Student: The target is PRTRC system protein C, from bacteria: MSEVVVQVMKREFRFGGKRLPDPNPKLGPEGVRGFYGTQYPELVNAVLEGPVIEGGVQVYRFATRVGKNG

The starting binder is a nanobody: QVQLQESGGGLVQAGGSLRLSCAASGQTSSIDALGWFRQAPGKEREFVALIDTDDGGTYYADSVQGRFTISRDNAETTVYLQMNSLKPEDTAVYYCAALEILSEISGKFTLYWGQGTQVTVSS

This is the structural model for those sequences.
């Protein structure tokens, strides 16, 4: 073995029941919040949770503070 | 400064295909991704597709996955959106977008926008 291989696990973002595909892996999770913020203005108030590993994917969740479960 | 010019919009019947083009010019060396958003009347502008300018990785909204294909001509900084199996709900103004990531740590970025091109899908 003459090279180091870095395995980068895929990311997935969820908001409520919606799947928000990763728009670019160079954008950190708070950047992803901003990226989708024009489409989903409620993201500005959401709590970022995770990651949790589900089926080999890093799953992040944007959860509302006012009692919504997602 | 990045300038984006879309072309290829029009009227098409449901089930049809259309190909959008976007020419990027200006200071394009700092652009991390190119792609497309769309906005239907009374709705927020939504992500459609992006292609990474370094590794060519492609990323799609779930609503278009499998029907739309984004591609890029590296030599001319032109990005294309091939739209197949079009539906009336794809009707929107399509905006070319350029993503410049200012800080990966803070997540700061800028989106540059074109003027938009209308796509209308009739039933």
């Amino acid at each position: 073995m003459s090279e180091v291989v870095v395995q980068v696990m895929k990311r997935e973002f969820r908001f409520g029941g919606k799947r928000l595909p990763d728009p670019n892996p160079k954008l950190g999770p708070e950047g992803v919040r901003g990226f989708y913020g024009t489409q989903y203005p409620e993201l500005v108030n959401a709590v970022l949770e995770g990651p949790v590993i589900e089926g080999g994917v890093q799953v992040y969740r944007f959860a509302t503070r006012v009692g919504k479960n997602g | 400064q990045v300038q984006l010019q879309e072309s290829g919009g029009g009227l098409v019947q449901a089930g049809g295909s259309l190909r959008l083009s976007c020419a990027a010019s200006g200071q394009t060396s700092s652009i991390d991704a190119l792609g497309w958003f769309r906005q239907a009347p009374g709705k927020e502008r939504e992500f459609v597709a992006l292609i990474d300018t370094d590794d060519g990785g492609t990323y799609y909204a779930d609503s278009v996955q499998g029907r739309f294909t984004i591609s890029r001509d590296n030599a001319e900084t032109t990005v294309y959106l091939q739209m197949n199996s079009l539906k009336p709900e794809d009707t929107a103004v399509y905006y070319c977008a350029a993503l410049e990531i200012l800080s990966e740590i803070s997540g700061k970025f800028t989106l540059y926008w074109g003027q938009g091109t209308q796509v209308t899908v009739s039933s």

Where do they meet?

Tutor: At the target's Pro21 to Gly28 loop, the helical surface beyond it, and strand residue Arg19. Binder Asp32, Asp52 and Asp54 form salt bridges with target Lys26, while binder Phe37, Phe47, Leu50 and Phe109 gather around target Phe35. Numbering is sequential along each chain, not an antibody scheme. All structures and binding changes here are computed predictions, not observations.

Student: Each mutant is compared with the best design so far, the parent sequence. Is complex formation favoured by the binder replacement Ser103Asp?

Tutor: Favoured, in the prediction, so it enters the parent sequence. Neither side chain at this CDR3 position steadily touches the target, so contacts don't explain the gain.

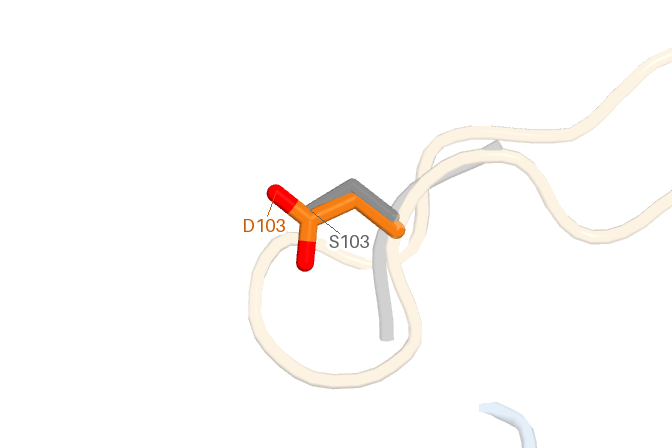
Ser103Asp, with the old side chain gray and the new one orange; target residues, blue in these close-ups, are too distant to appear. Throughout, dashed lines are the polar contacts of just the one model drawn; the text goes by what most predictions agree on, which may be fewer bonds.

Student: Does Asp52Val enhance binding?

Tutor: No, predicted binding falls sharply, with no reliable pose. In CDR2, Asp52 hydrogen-bonds to target Asn24 and pairs with Lys26. Valine can do neither, and this parent probably has nothing to compensate.

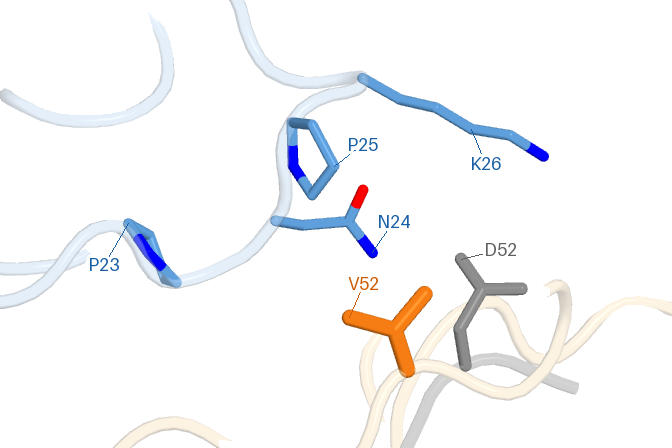
Asp52Val beside target Asn24 and Lys26.

Student: Does Leu50Ile/Ile101Val/Gly107Leu/Phe109Ile leave binding better or worse?

Tutor: Much worse, as modelled, and the binder's placement is uncertain. In the parent, Leu50 rests on target Pro23 and Phe35, Ile101 on Lys26, and Phe109 on Leu27, Gly31, Gly34 and Phe35. The replacements are hydrophobic but reshape this packing, and add bulk where Gly107 grazes the target. None can be blamed individually.

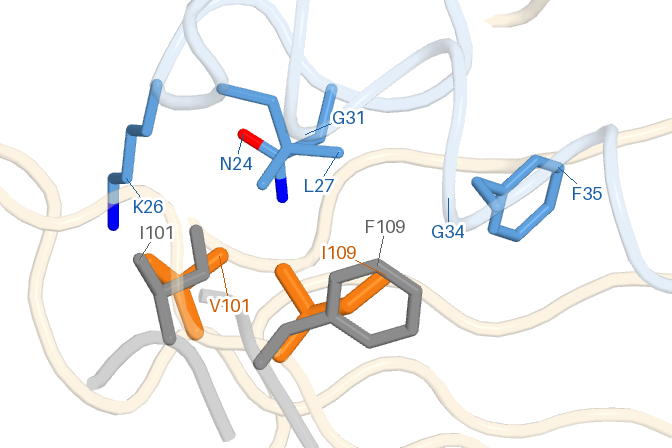
Phe109Ile and Ile101Val near target Lys26, Leu27 and Phe35.

Student: Has Leu50His/Glu104Trp/Phe109Val improved on the parent sequence?

Tutor: No, predicted binding declines steeply, leaving no trustworthy complex. Histidine brings polarity beside target Phe35, and valine covers less surface than Phe109. Tryptophan replaces Glu104, which lies against target Lys26 and shares a backbone hydrogen bond with Gly28. Poorer packing around Phe35 is one possible cause.

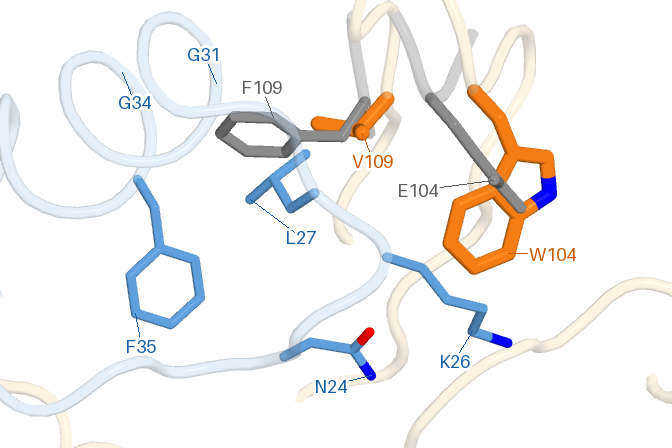
Phe109Val and Glu104Trp, laid onto the earlier design's pose, near target Lys26, Leu27 and Phe35.

Student: How does Leu99Tyr/Glu104Arg/Ser106Arg look?

Tutor: Very poor; predicted binding deteriorates and no pose is convincing. Leu99 only brushes target Asn24, and Ser106 brushes Glu30 and Gly31, so larger residues may not fit. Arg104 would also bring positive charge toward target Lys26.

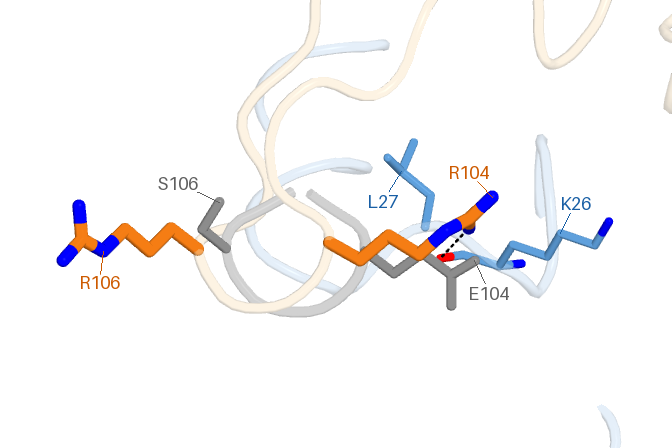
Glu104Arg and Ser106Arg near target Lys26 and Leu27.

Student: Is Asp32Trp/Tyr59Phe/Ile101Leu predicted to be the better binder?

Tutor: No, predicted far worse, without a dependable pose. CDR1 gives up the Asp32 salt bridge to target Lys26 for a bulky ring. Tyr59, lying on target Pro23 and Pro25, loses its hydroxyl, and position 101 changes its branching beside Lys26. Their effects can't be separated.

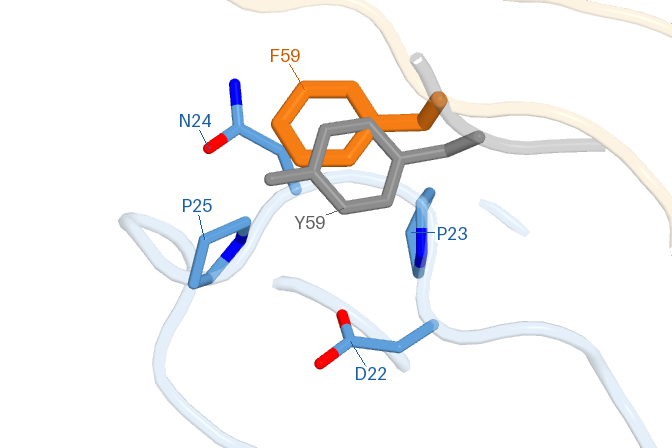
Tyr59Phe beside target Pro23 and Pro25.

Student: Is complex formation favoured by Asp52Asn?

Tutor: Strongly disfavoured, according to the prediction, with no settled placement. Asparagine keeps aspartate's size and can still hydrogen-bond, but cannot form the salt bridge to target Lys26. That suggests the charge matters in this parent.

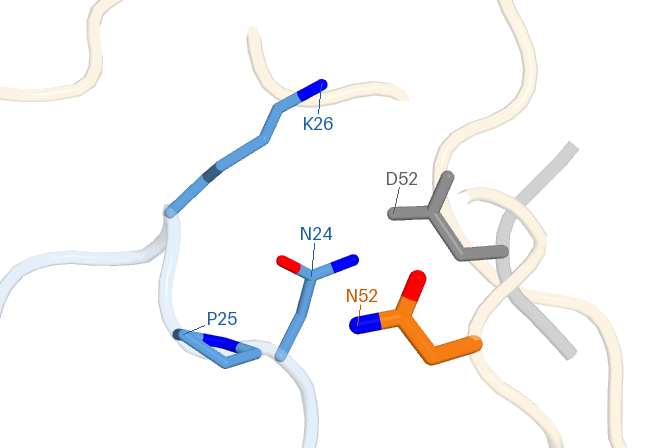
Asp52Asn beside target Asn24 and Lys26.

Student: Does Leu50Val/Asp52Ile/Asp54Gly/Glu104Gln enhance binding?

Tutor: No, it greatly reduces predicted binding and gives no credible pose. Three negative charges disappear around target Lys26, including the salt bridges from Asp52 and Asp54. Valine also offers less reach than Leu50 toward target Pro23 and Phe35. Both losses could contribute.

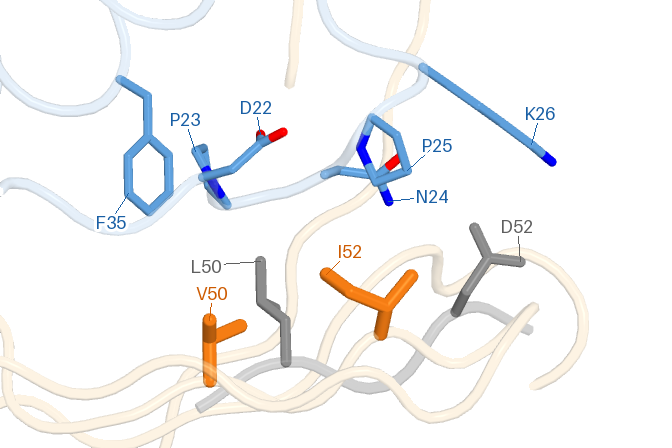
Asp52Ile and Leu50Val near target Pro23, Asn24, Lys26 and Phe35.

Student: Tell me whether Asp32Tyr/Asp54Ile/Ser106Gln/Phe109Gly leaves binding better or worse.

Tutor: Far worse, as computed, and the complex is unresolved. Two salt bridges to target Lys26 go, position 106 grows beside the target helix, and glycine removes the ring covering target Leu27 and Phe35. Polar and hydrophobic contacts probably suffer together.

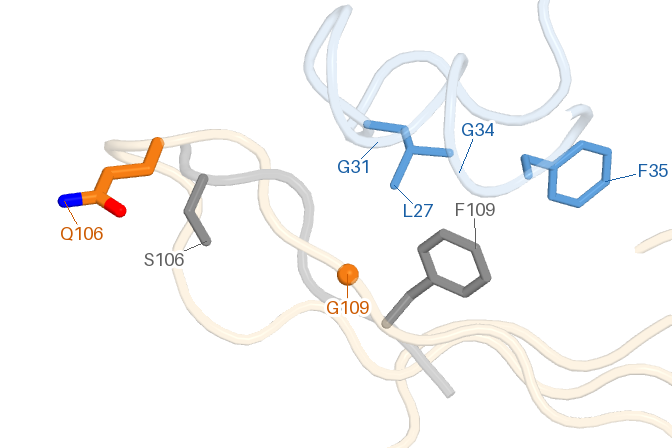
Phe109Gly and Ser106Gln near target Leu27, Gly31, Gly34 and Phe35.

Student: Has binding improved with Glu104Tyr/Ile105Gly/Ser106Gly?

Tutor: Yes, predicted binding improves, and this becomes the parent sequence. Tyr104 still lies against target Lys26. Ile105 had no steady contact and Ser106 very little, but Gly105 now makes a backbone-to-backbone hydrogen bond with Lys26, and Gly106 takes over the one to Gly28 from position 104. Binder Leu111 gains target Phe35, while the Asp32 salt bridge is lost. Glycine's flexibility may let CDR3 align with the target loop, though no replacement is isolated.

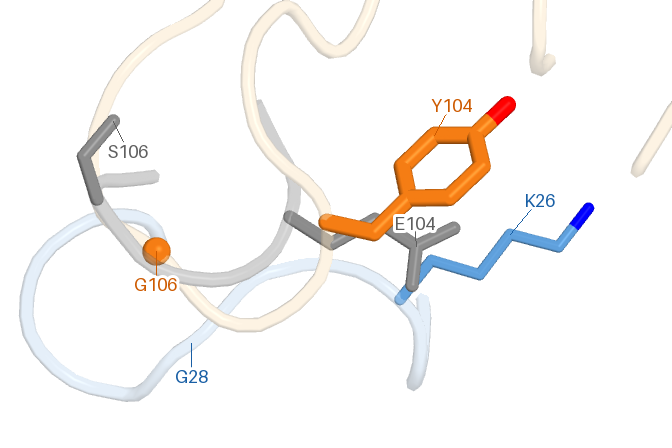
Glu104Tyr and Ser106Gly beside target Lys26 and Gly28.

Student: How does Leu50Phe/Asp52Val/Gly107Ser look?

Tutor: Very poor; modelled binding deteriorates. Phe50 keeps target Phe35 but loses Pro23. Val52 merely grazes target Asn24 and Pro25, with nothing replacing aspartate's hydrogen bond, and Ser107 stays peripheral. The binder's Gly105 backbone bond and Leu111 contact also go, apparently outweighing a restored Asp32 salt bridge and closer Leu99 packing.

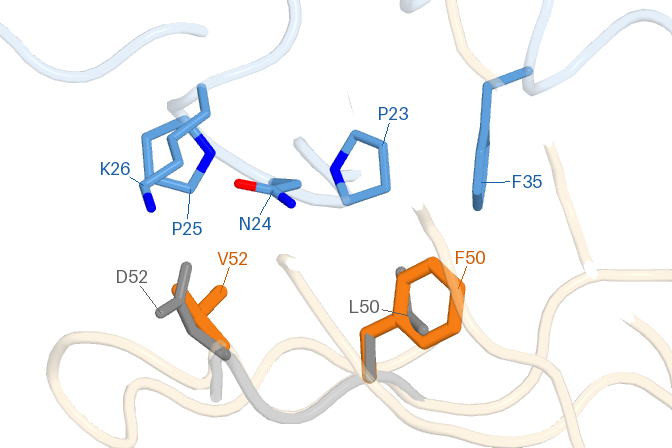
Leu50Phe and Asp52Val near target Pro23, Asn24, Lys26 and Phe35.

Student: Is Gly107Ser alone predicted to be the better binder?

Tutor: No, predicted comparable, so the parent stays. Serine rests on target Glu30, which glycine only skimmed, while binder Phe109 loses touch with target Gly31. This points to the CDR2 pair as the previous mutant's likelier problem.

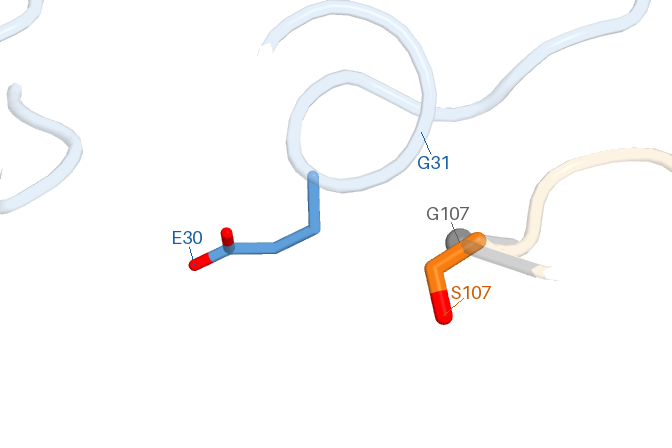
Gly107Ser beside target Glu30 and Gly31.

Student: Is complex formation favoured by Ala33Ser/Leu50Phe/Asp52Val/Tyr59Met?

Tutor: Favoured, as predicted, and all four enter the parent sequence. Where Ala33 hardly reached target Asn24, Ser33 hydrogen-bonds to it and to the Pro23 backbone. The binder's Asp32 gains a backbone hydrogen bond with Asn24 too. Val52 packs against Asn24, Phe50 covers both Pro23 and Phe35, and Met59 sits on target Asp22 and Pro23, where tyrosine sat on Pro23 and Pro25.

The same Leu50Phe/Asp52Val pair fared badly before, so context matters. Ser33 plausibly takes over the hydrogen bonding of Asp52, but Met59 could contribute as well.

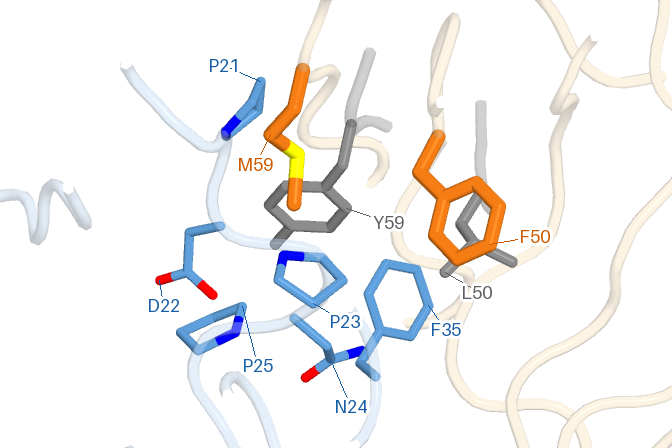
Tyr59Met and Leu50Phe near target Asp22, Pro23 and Phe35.

Student: Does Asp32Leu/Met59Tyr/Phe109His enhance binding?

Tutor: No, it reduces predicted binding. Leu32 keeps the backbone hydrogen bond with target Asn24, but Tyr59 touches Asp22 without Pro23. His109 holds target Leu27 and Gly34 and adds Gly31, yet loses Phe35, and binder Phe37 leaves target Thr38. Thinner hydrophobic packing is a plausible cause.

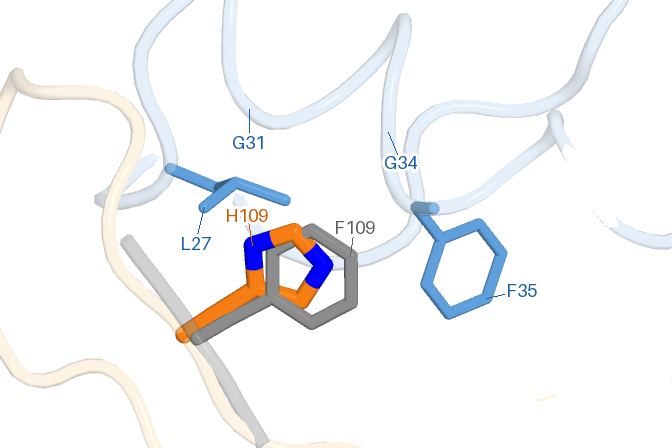
Phe109His near target Leu27, Gly31, Gly34 and Phe35.

Student: Does Asp54Lys/Leu99Phe/Tyr104Lys/Phe109Val leave binding better or worse?

Tutor: Much worse, in the prediction, with no reliable pose. Lysines replace two partners of target Lys26, inviting repulsion. Leu99, lightly touching target Pro23, Asn24, Leu27 and Phe35, gains bulk while Phe109 shrinks. Any of these could be responsible.

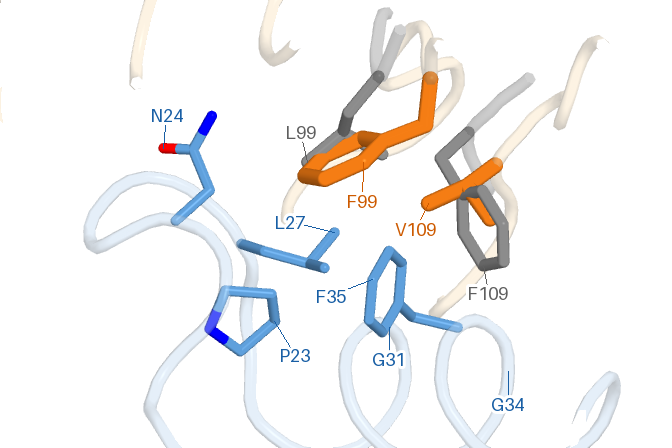
Phe109Val and Leu99Phe near target Asn24, Leu27 and Phe35.

Student: Against the present parent sequence, has Gly107Ser improved binding?

Tutor: No, predicted binding is on a par, so glycine stays. Serine again rests on target Glu30, with no other contact changing. This edge position seems to accept either small residue.

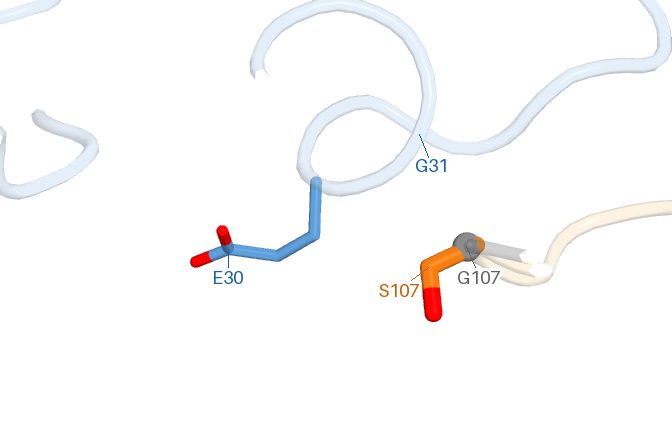
Gly107Ser near target Glu30 and Gly31.

Student: How does Asp32Tyr/Val52Asn/Ile101Val/Gly106Asp look?

Tutor: Very poor; predicted binding deteriorates. Tyr32 adds packing on target Lys26 and Asn52 hydrogen-bonds to Asn24, but Val101 keeps only Leu27, losing Asn24 and Lys26. Asp106 loses the backbone bond to target Gly28, and the Gly105 bond to Lys26 goes too. The new contacts apparently cannot make up for a loosened CDR3.

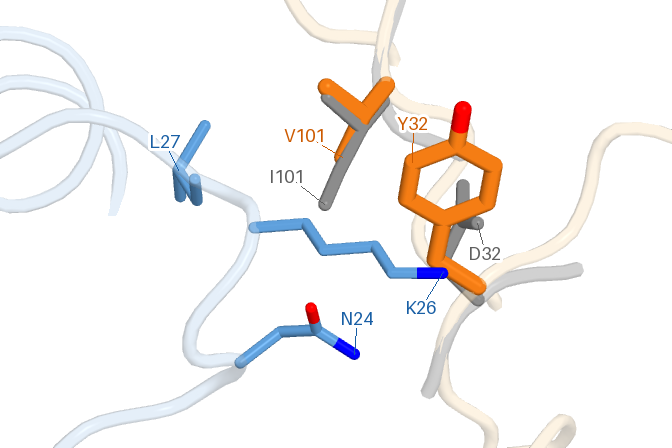
Ile101Val and Asp32Tyr near target Asn24, Lys26 and Leu27.

Student: Which design is best overall?

Tutor: The one carrying Ala33Ser/Leu50Phe/Asp52Val/Tyr59Met/Ser103Asp/Glu104Tyr/Ile105Gly/Ser106Gly. It has a confidently modelled interface and is predicted to bind far better than the start: QVQLQESGGGLVQAGGSLRLSCAASGQTSSIDSLGWFRQAPGKEREFVAFIVTDDGGTMYADSVQGRFTISRDNAETTVYLQMNSLKPEDTAVYYCAALEILDYGGGKFTLYWGQGTQVTVSS

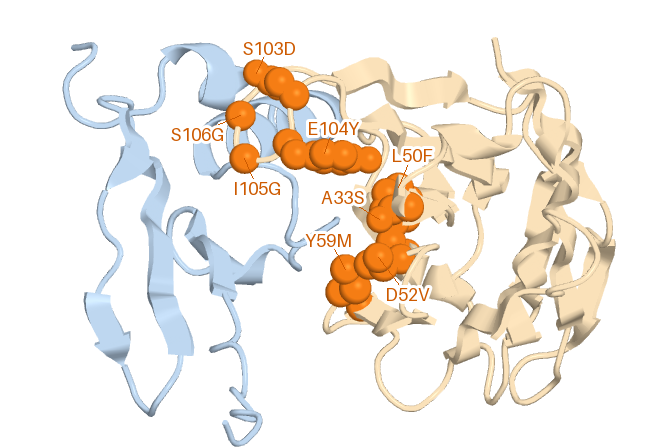
The whole final complex, with the target pale blue, the binder pale orange and side chains that differ from the start as orange spheres.

Student: What does this target want from a binder?

Tutor: The predictions favour hydrophobic cover for target Pro23, Leu27 and Phe35, supplied by binder Phe50, Met59, Ile101, Phe109 and Leu111, with framework Phe37 and Phe47 alongside. They favour a hydrogen-bonding partner for target Asn24, either Asp52 or, in the best design, Ser33 alongside Val52. Target Lys26 is met by acidic Asp54 and packing from Tyr104, and target Arg19 by Asp62. Glycines at binder 105 and 106 suit backbone pairing with target Lys26 and Gly28.

They argue against removing Asp52 without compensation, placing positive charges near target Lys26, enlarging binder position 106, or replacing Ile101 or Phe109. Apart from the Asp52 warning, these rest on mutants with several replacements, so each is less certain on its own.